Student: How does the starting minibinder sit on its target, an AAA family ATPase from Pasteurella multocida?

Target: MTNIESLLSKILQKEIRIDLNYRGHGSSRIKIIDANTNETYIPSLDNLSAGQSTLLSIFGTIIQYSDNYDINKSIQLDLIEGIVVIDEIDLHLHIELQYNVLPELIKLFPKVQFIITTHSPFFVSGLFNTFNNTDVLLINMPSGNVLSDIYNFDEFKNAYNLL

Starting binder: RRLSGMRRIRIRRRRRAGELDDFDLLLVVKLPIDDEDMSEEEKEEYKQEVIELAKSEYAEMQRDAEEEARR

The predicted pose of the binder on its target:
Amino acid sequence: MTNIESLLSKILQKEIRIDLNYRGHGSSRIKIIDANTNETYIPSLDNLSAGQSTLLSIFGTIIQYSDNYDINKSIQLDLIEGIVVIDEIDLHLHIELQYNVLPELIKLFPKVQFIITTHSPFFVSGLFNTFNNTDVLLINMPSGNVLSDIYNFDEFKNAYNLL
Amino acid sequence: RRLSGMRRIRIRRRRRAGELDDFDLLLVVKLPIDDEDMSEEEKEEYKQEVIELAKSEYAEMQRDAEEEARR
Repeated sequence: MTNIESLLSKILQKEIRIDLNYRGHGSSRIKIIDANTNETYIPSLDNLSAGQSTLLSIFGTIIQYSDNYDINKSIQLDLIEGIVVIDEIDLHLHIELQYNVLPELIKLFPKVQFIITTHSPFFVSGLFNTFNNTDVLLINMPSGNVLSDIYNFDEFKNAYNLL
Repeated sequence: RRLSGMRRIRIRRRRRAGELDDFDLLLVVKLPIDDEDMSEEEKEEYKQEVIELAKSEYAEMQRDAEEEARR
């Protein structure tokens, strides 16, 4: 499974493969196939939702930067290293994408240091559902106070009536 | 592992200028999973370094938002 297939599978919450249409133009060259049935799942990348397209762009950028030195050699996602800074990751994303999809996309890059800003308790809740508490630090800004344990996060969730 | 040797990618989502003047945001630091070569002392030192980096990135975001608001 290629890096882009892995990324799209997480975005779509379905195991997929990509089939290239050499007569297409740009994103219309890319057909998405259900990997289990071999039937067309999405006829073209143009048919992704706005939120799904946004996620492909954000995380696809990470893949592109790692591949720029040798287009014939892709680094596996779990070996990519670097620091990725994302401002307002949750902006204009449906809650389902924030809670269920975003954390899984971040999980694809275990060696990457992520630094993210968000106003979303849904995204943060999804992170703690996906990762150990020791893998995720929350810093309240502008104070700079580190919210270092689950008790402080539980009070945050209660204030927003989550879950 | 050392943050100074790592490439850095900044991904800016489109935001409205001036809307976040106070920037009462959550700054989320997702630590890399398992570096078996690091002692617990080295892991704690890394953690403190990345917290300072995250605050520095936040300050840069804040300056950029202020400059955009002045236009």

Tutor: Its first strand pairs with target I83 to D87, its second runs between the target strands carrying F114 and L137, and its helix covers target I115 and I139. All structures and outcomes here come from computation, not experiment.

Student: The first candidate makes the binder replacements R12H, R14W and V29N. Both arginines only graze the target, while V29 pairs with and rests on target L137.

Tutor: Predicted affinity is lower, so the start remains the incumbent. N29 hydrogen-bonds to target Q113 and D135 instead, and binder L26 loses its backbone bond to target T118. A polar side chain may unsettle the strand, though the other replacements could contribute.

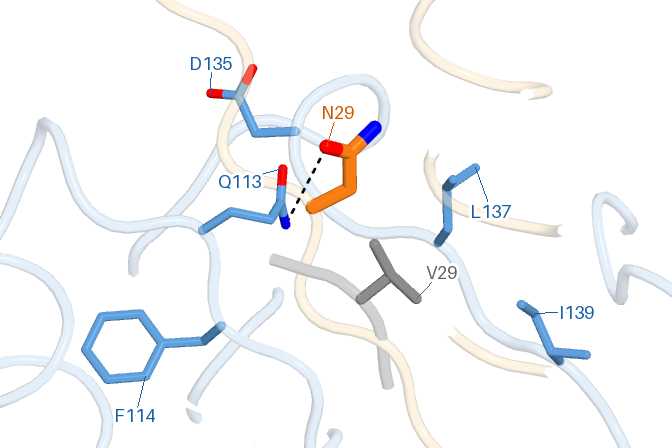
V29N near target Q113, D135 and L137, with the old side chain gray, the new orange and target residues blue. The close-ups each come from a single predicted structure, whose polar contacts are dashed; only those that persist from model to model count as bonds in the text.

Student: What about R7I with R13E? R7 pairs with target I83; R13 lies against target I58 and D87 and hydrogen-bonds to the backbone of E88, I89 and L91.

Tutor: The pair is predicted to weaken binding. I7 keeps its pairing, but E13 hardly reaches the target. A shorter, negative side chain probably suits this acidic loop poorly.

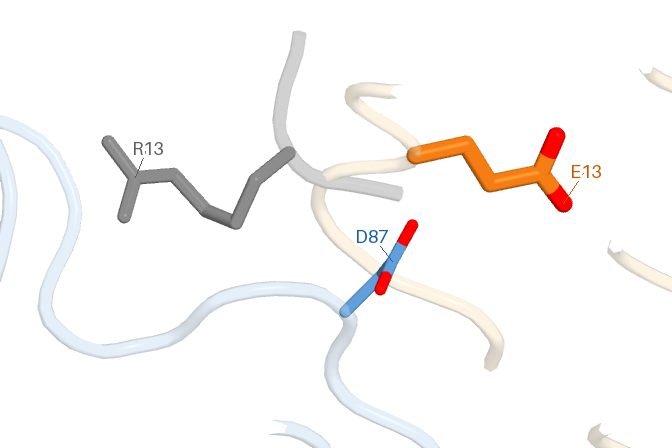
R13E near target D87, with the old binder overlaid on the new pose.

Student: And I9R, L20E and V50P? I9 touches target Y65 and V84, L20 has no steady partner, and V50 meets target Q113.

Tutor: This is computed to be unfavorable. R9 keeps its strand pairing but loses V84, and P50 scarcely meets Q113. Charge beside hydrophobic residues or proline within the helix could be responsible.

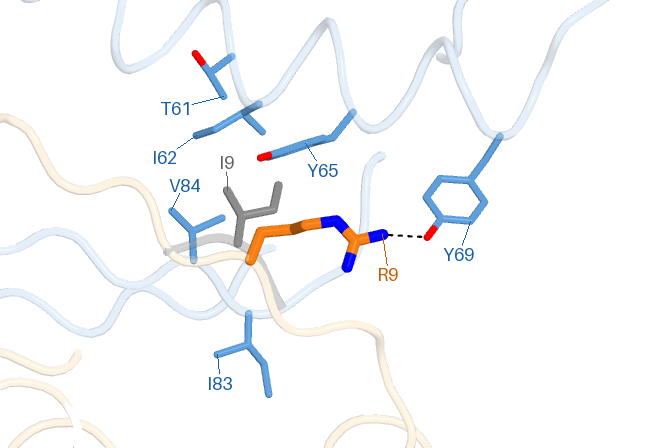
I9R beside target Y65, I83 and V84.

Student: Next come I33A and D34F. I33 contacts target P110 and F131; D34 touches nothing consistently.

Tutor: Predicted affinity is higher, making this the incumbent. A33 keeps its backbone bond to P110 but gives up F131, and F34 finds no steady partner. Binder V28 and K55 gain packing, but the contacts offer no clear explanation.

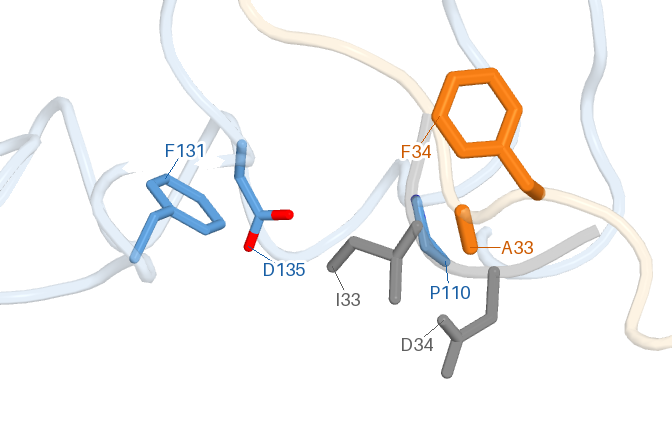
I33A and D34F near target P110, F131 and D135.

Student: How do L3W, L26D and K30R fare? L3 rests on target I83, L26 on F156, and K30 on F114, F131 and D135.

Tutor: They are predicted to be strongly deleterious. D26 hydrogen-bonds to target N140 and Y160, and R30 to the backbone around P110, yet binder V28 and V29 lose hydrophobic packing. New polar bonds may not repay placing aspartate against target L138.

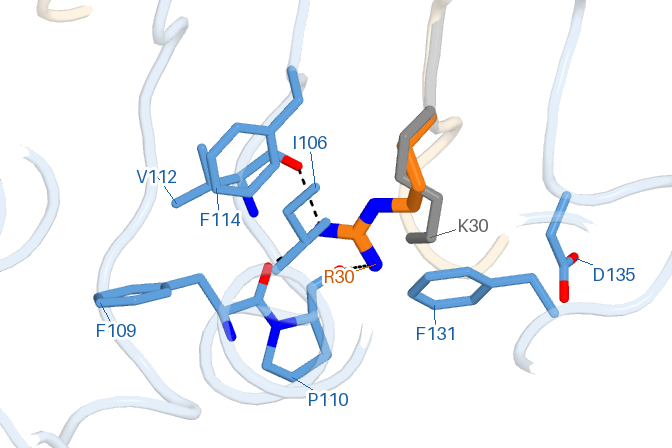
K30R among target I106, P110, F114 and F131.

Student: Consider L25P, Y46W and Y58W. L25 lies along target T117 to H119, Y46 hydrogen-bonds to Q113, and Y58 touches M141.

Tutor: Together they are predicted to strengthen binding, and all are carried forward. P25 keeps those neighbors, W46 keeps the bond, and W58 also reaches target P142. Binder R16 and E19 now meet target H92. A stiffer loop and broader ring may help, but neither is tested alone.

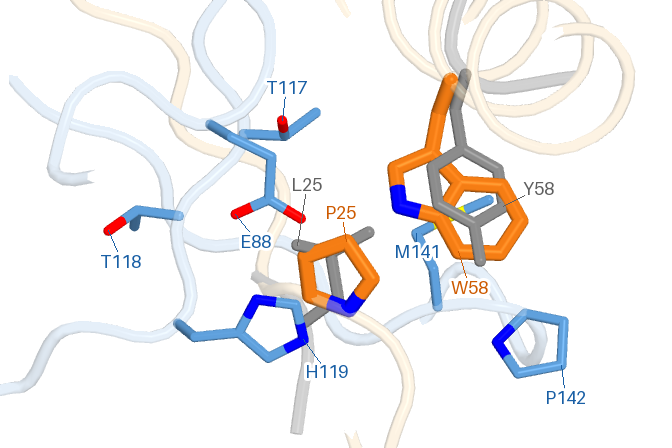
L25P and Y58W near target T117, H119, M141 and P142.

Student: What of I9L, K30A and L31V? I9 touches target Y65, K30 pairs with F114, and L31 pairs with D135.

Tutor: The combination is computed to be unfavorable. L9 adds target T61 and I62, but A30 now pairs with target L137, and V31 takes over the bond to Q113. The second strand appears to slip, perhaps because the long lysine anchored it.

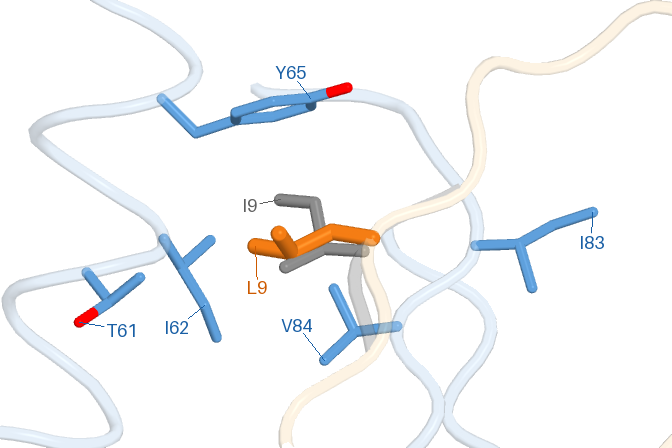
I9L beside target T61, I62 and Y65.

Student: Then F23Y and A54S? F23 sits against target H119, and A54 against I115.

Tutor: These are predicted to be neutral, so the incumbent stays. Both positions keep their contacts, suggesting room for an added hydroxyl.

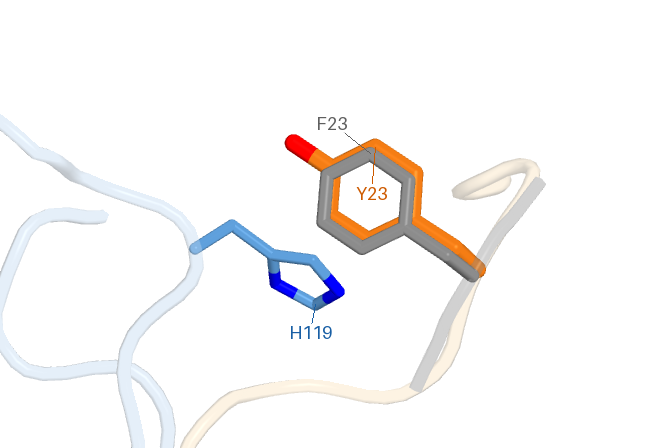
F23Y beside target H119.

Student: How about I9V and L26A? Besides pairing through their backbones, I9 touches target Y65, and L26 touches N140 and F156.

Tutor: Predicted affinity hardly moves, and neither is kept. The pairing survives, as do the contacts with Y65 and F156. Bulk seems dispensable at these positions.

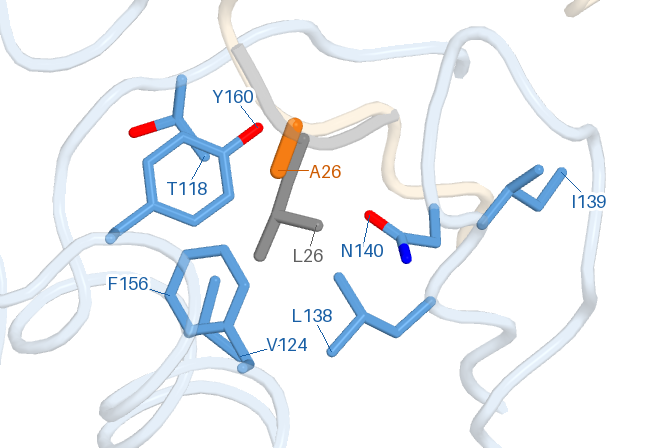
L26A near target T118, N140 and F156.

Student: Take F23M, L31P and W46Y. F23 rests on target H119, L31 pairs with D135 and touches L137, and W46 hydrogen-bonds to Q113.

Tutor: Predicted affinity is much lower. M23 loses its packing and Y46 keeps its bond, while P31 barely grazes the target. Proline has no backbone NH to donate, which may explain the lost pairing with D135.

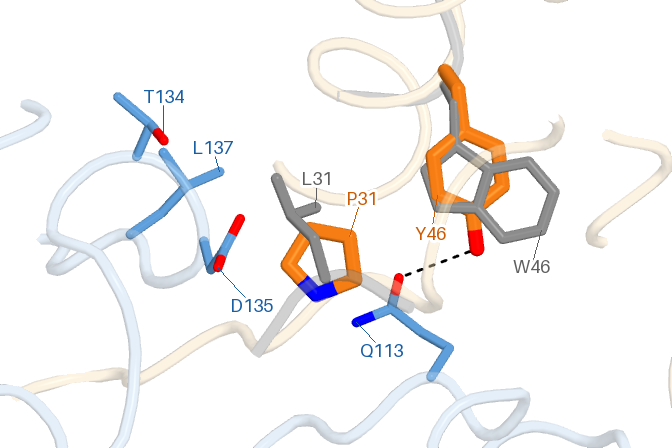
L31P and W46Y near target Q113, D135 and L137.

Student: And L26P with P32L? L26 pairs with target T118 and touches N140 and F156; P32 touches K111.

Tutor: This candidate is predicted to be deleterious. L32 gains target V112 and Q113, while P26 keeps the pairing but leaves N140 and F156 for H119. Since alanine seemed tolerated at 26, proline's constrained backbone is a suspect, as is loosening the loop at 32.

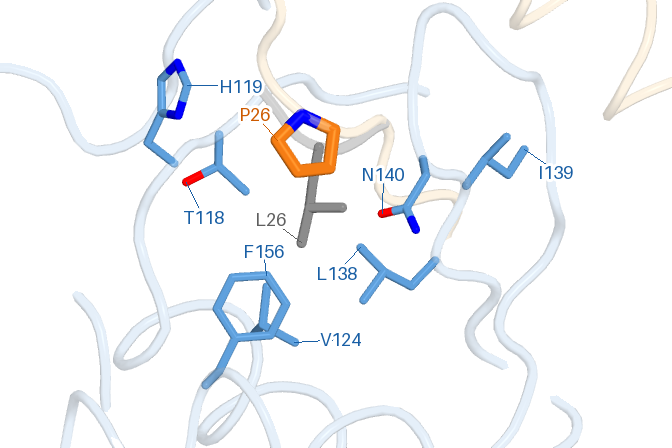
L26P near target T118, H119 and F156.

Student: What happens with M6Q, I9L and M61L? M6 lies over target E81 to I83, I9 touches Y65, and M61 touches V85, D87 and T117.

Tutor: The set is predicted to be beneficial and becomes the incumbent. Q6 hydrogen-bonds to the backbone of target G82, L9 adds target T61 and I62, and L61 retains only D87. Fuller packing against the target helix may help, but I9L also appeared in an unfavorable candidate, so credit is uncertain.

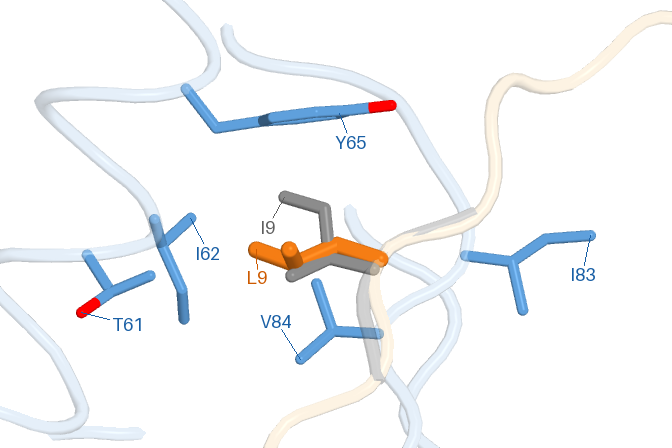
I9L against target T61, I62 and Y65.

Student: Now R1M, Q6R and D24I. R1 forms a salt bridge with target E81, Q6 bonds to G82, and D24's backbone bonds to Y160.

Tutor: They are predicted to weaken binding. M1 loses steady contact, R6 takes over the salt bridge, and I24 only brushes the target. The bridge merely moves while the G82 and Y160 bonds disappear, a plausible net loss.

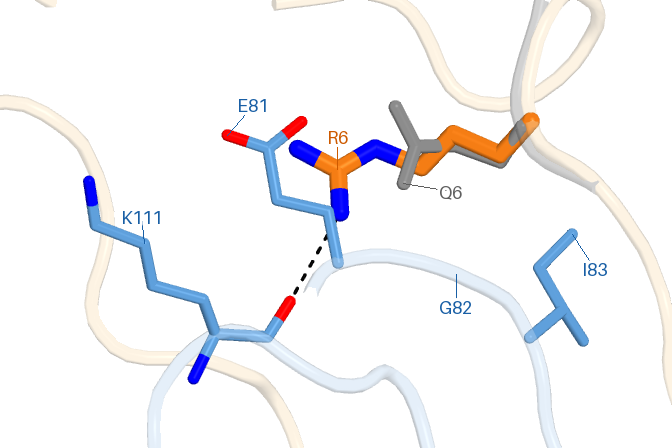
Q6R near target E81, G82 and K111.

Student: What about I51M and A54R? I51 rests on target L137 and I139, and A54 on I115.

Tutor: This is computed to be highly unfavorable. No reliable pose emerges, so new contacts cannot be described. Arginine may be too large and charged for the space over I115, where serine seemed to fit, though I51M could contribute.

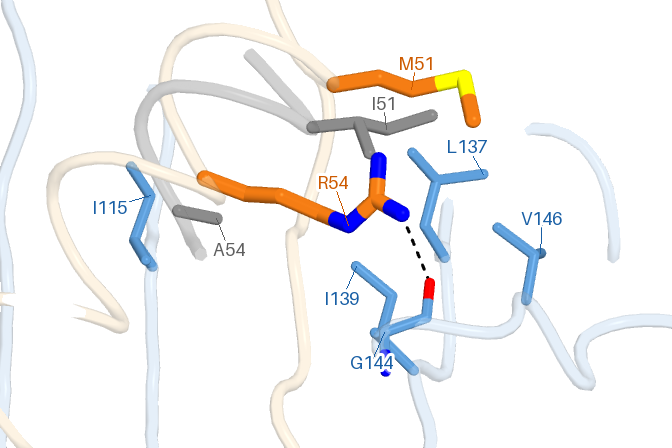
I51M and A54R with target I115, L137 and I139.

Student: And R7H with V28P? R7 lies against target Y65 and Y69; V28 pairs with I116.

Tutor: Predicted affinity is far lower. H7 hydrogen-bonds to Y69 but leaves Y65. P28 retains backbone bonding and gains hydrophobic neighbors, yet binder P25 loses target T117 and T118. A mid-strand proline may distort the surrounding fit.

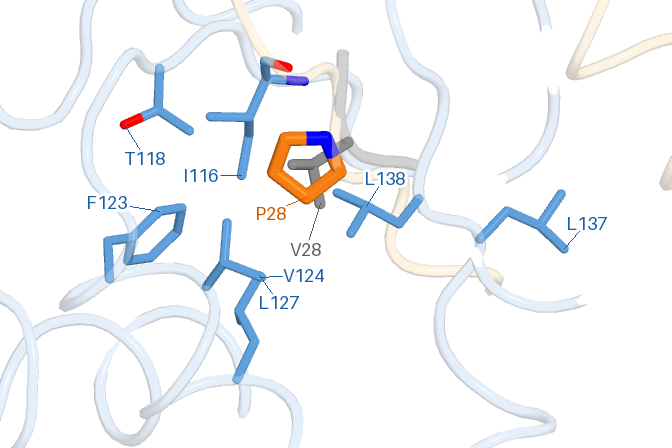
V28P among target I116, F123, L127 and L138.

Student: How do L9A and I51F do? L9 touches target T61, I62 and Y65; I51 touches L137 and I139.

Tutor: They are predicted to be neutral and are not kept. A9 retains Y65 and its pairing, while F51 trades L137 for target V146. Either the effects cancel or leucine's extra reach matters little.

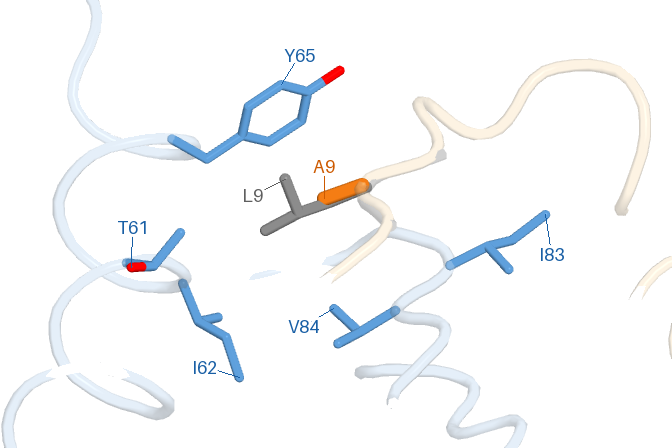
L9A beside target T61, I62 and Y65.

Student: And Q6M with F23D? Q6 bonds to target G82, and F23 rests on H119 and Y160.

Tutor: Predicted affinity is about the same, leaving the incumbent in place. M6 swaps the bond for contact with target E81; D23 loses the packing but keeps its backbone bond to H119. Neither original side chain appears essential.

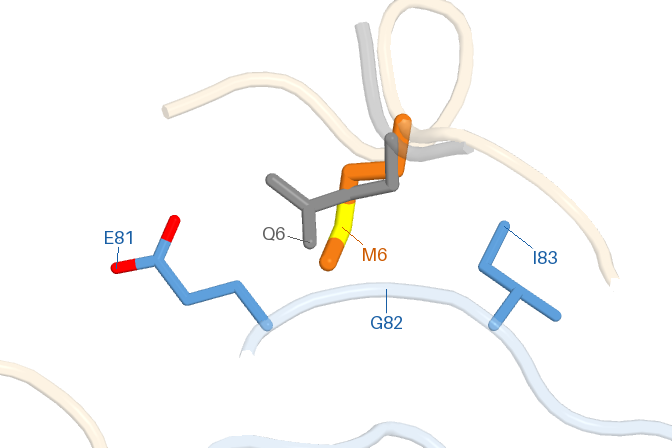
Q6M beside target E81, G82 and I83.

Student: Which design is best overall?

Tutor: The one carrying M6Q, I9L, L25P, I33A, D34F, Y46W, Y58W and M61L. Its predicted affinity is much higher than the start's, and its interface is confidently modelled.

Final binder: RRLSGQRRLRIRRRRRAGELDDFDPLLVVKLPAFDEDMSEEEKEEWKQEVIELAKSEWAELQRDAEEEARR

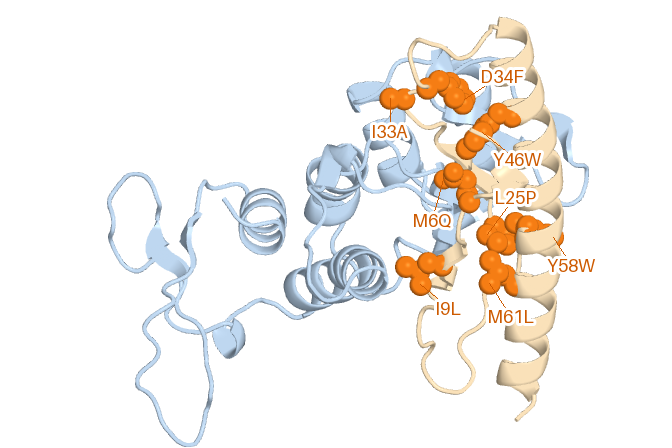
The final complex, with the target pale blue, the binder pale orange and side chains differing from the start as orange spheres.

Student: So what does this target want?

Tutor: The predictions favor preserving backbone pairing along binder positions 7 to 11 and 26 to 31, with hydrophobic side chains at 9, 26, 28, 29 and 31; alanine seems enough at 9 and 26. They favor R13 at the target's acidic loop and K30 against target F114. On the binder helix, they favor a hydrophobe at 51 and a small residue at 54, while W46 and W58 arrive beneficially together with P25.

Replacements came in groups, so individual blame is inferred. Still, the predictions argue against proline at 26, 28, 31 or 50, acids at 13 or 26, arginine at 9 or 54, and changes that shift the second strand's pairing.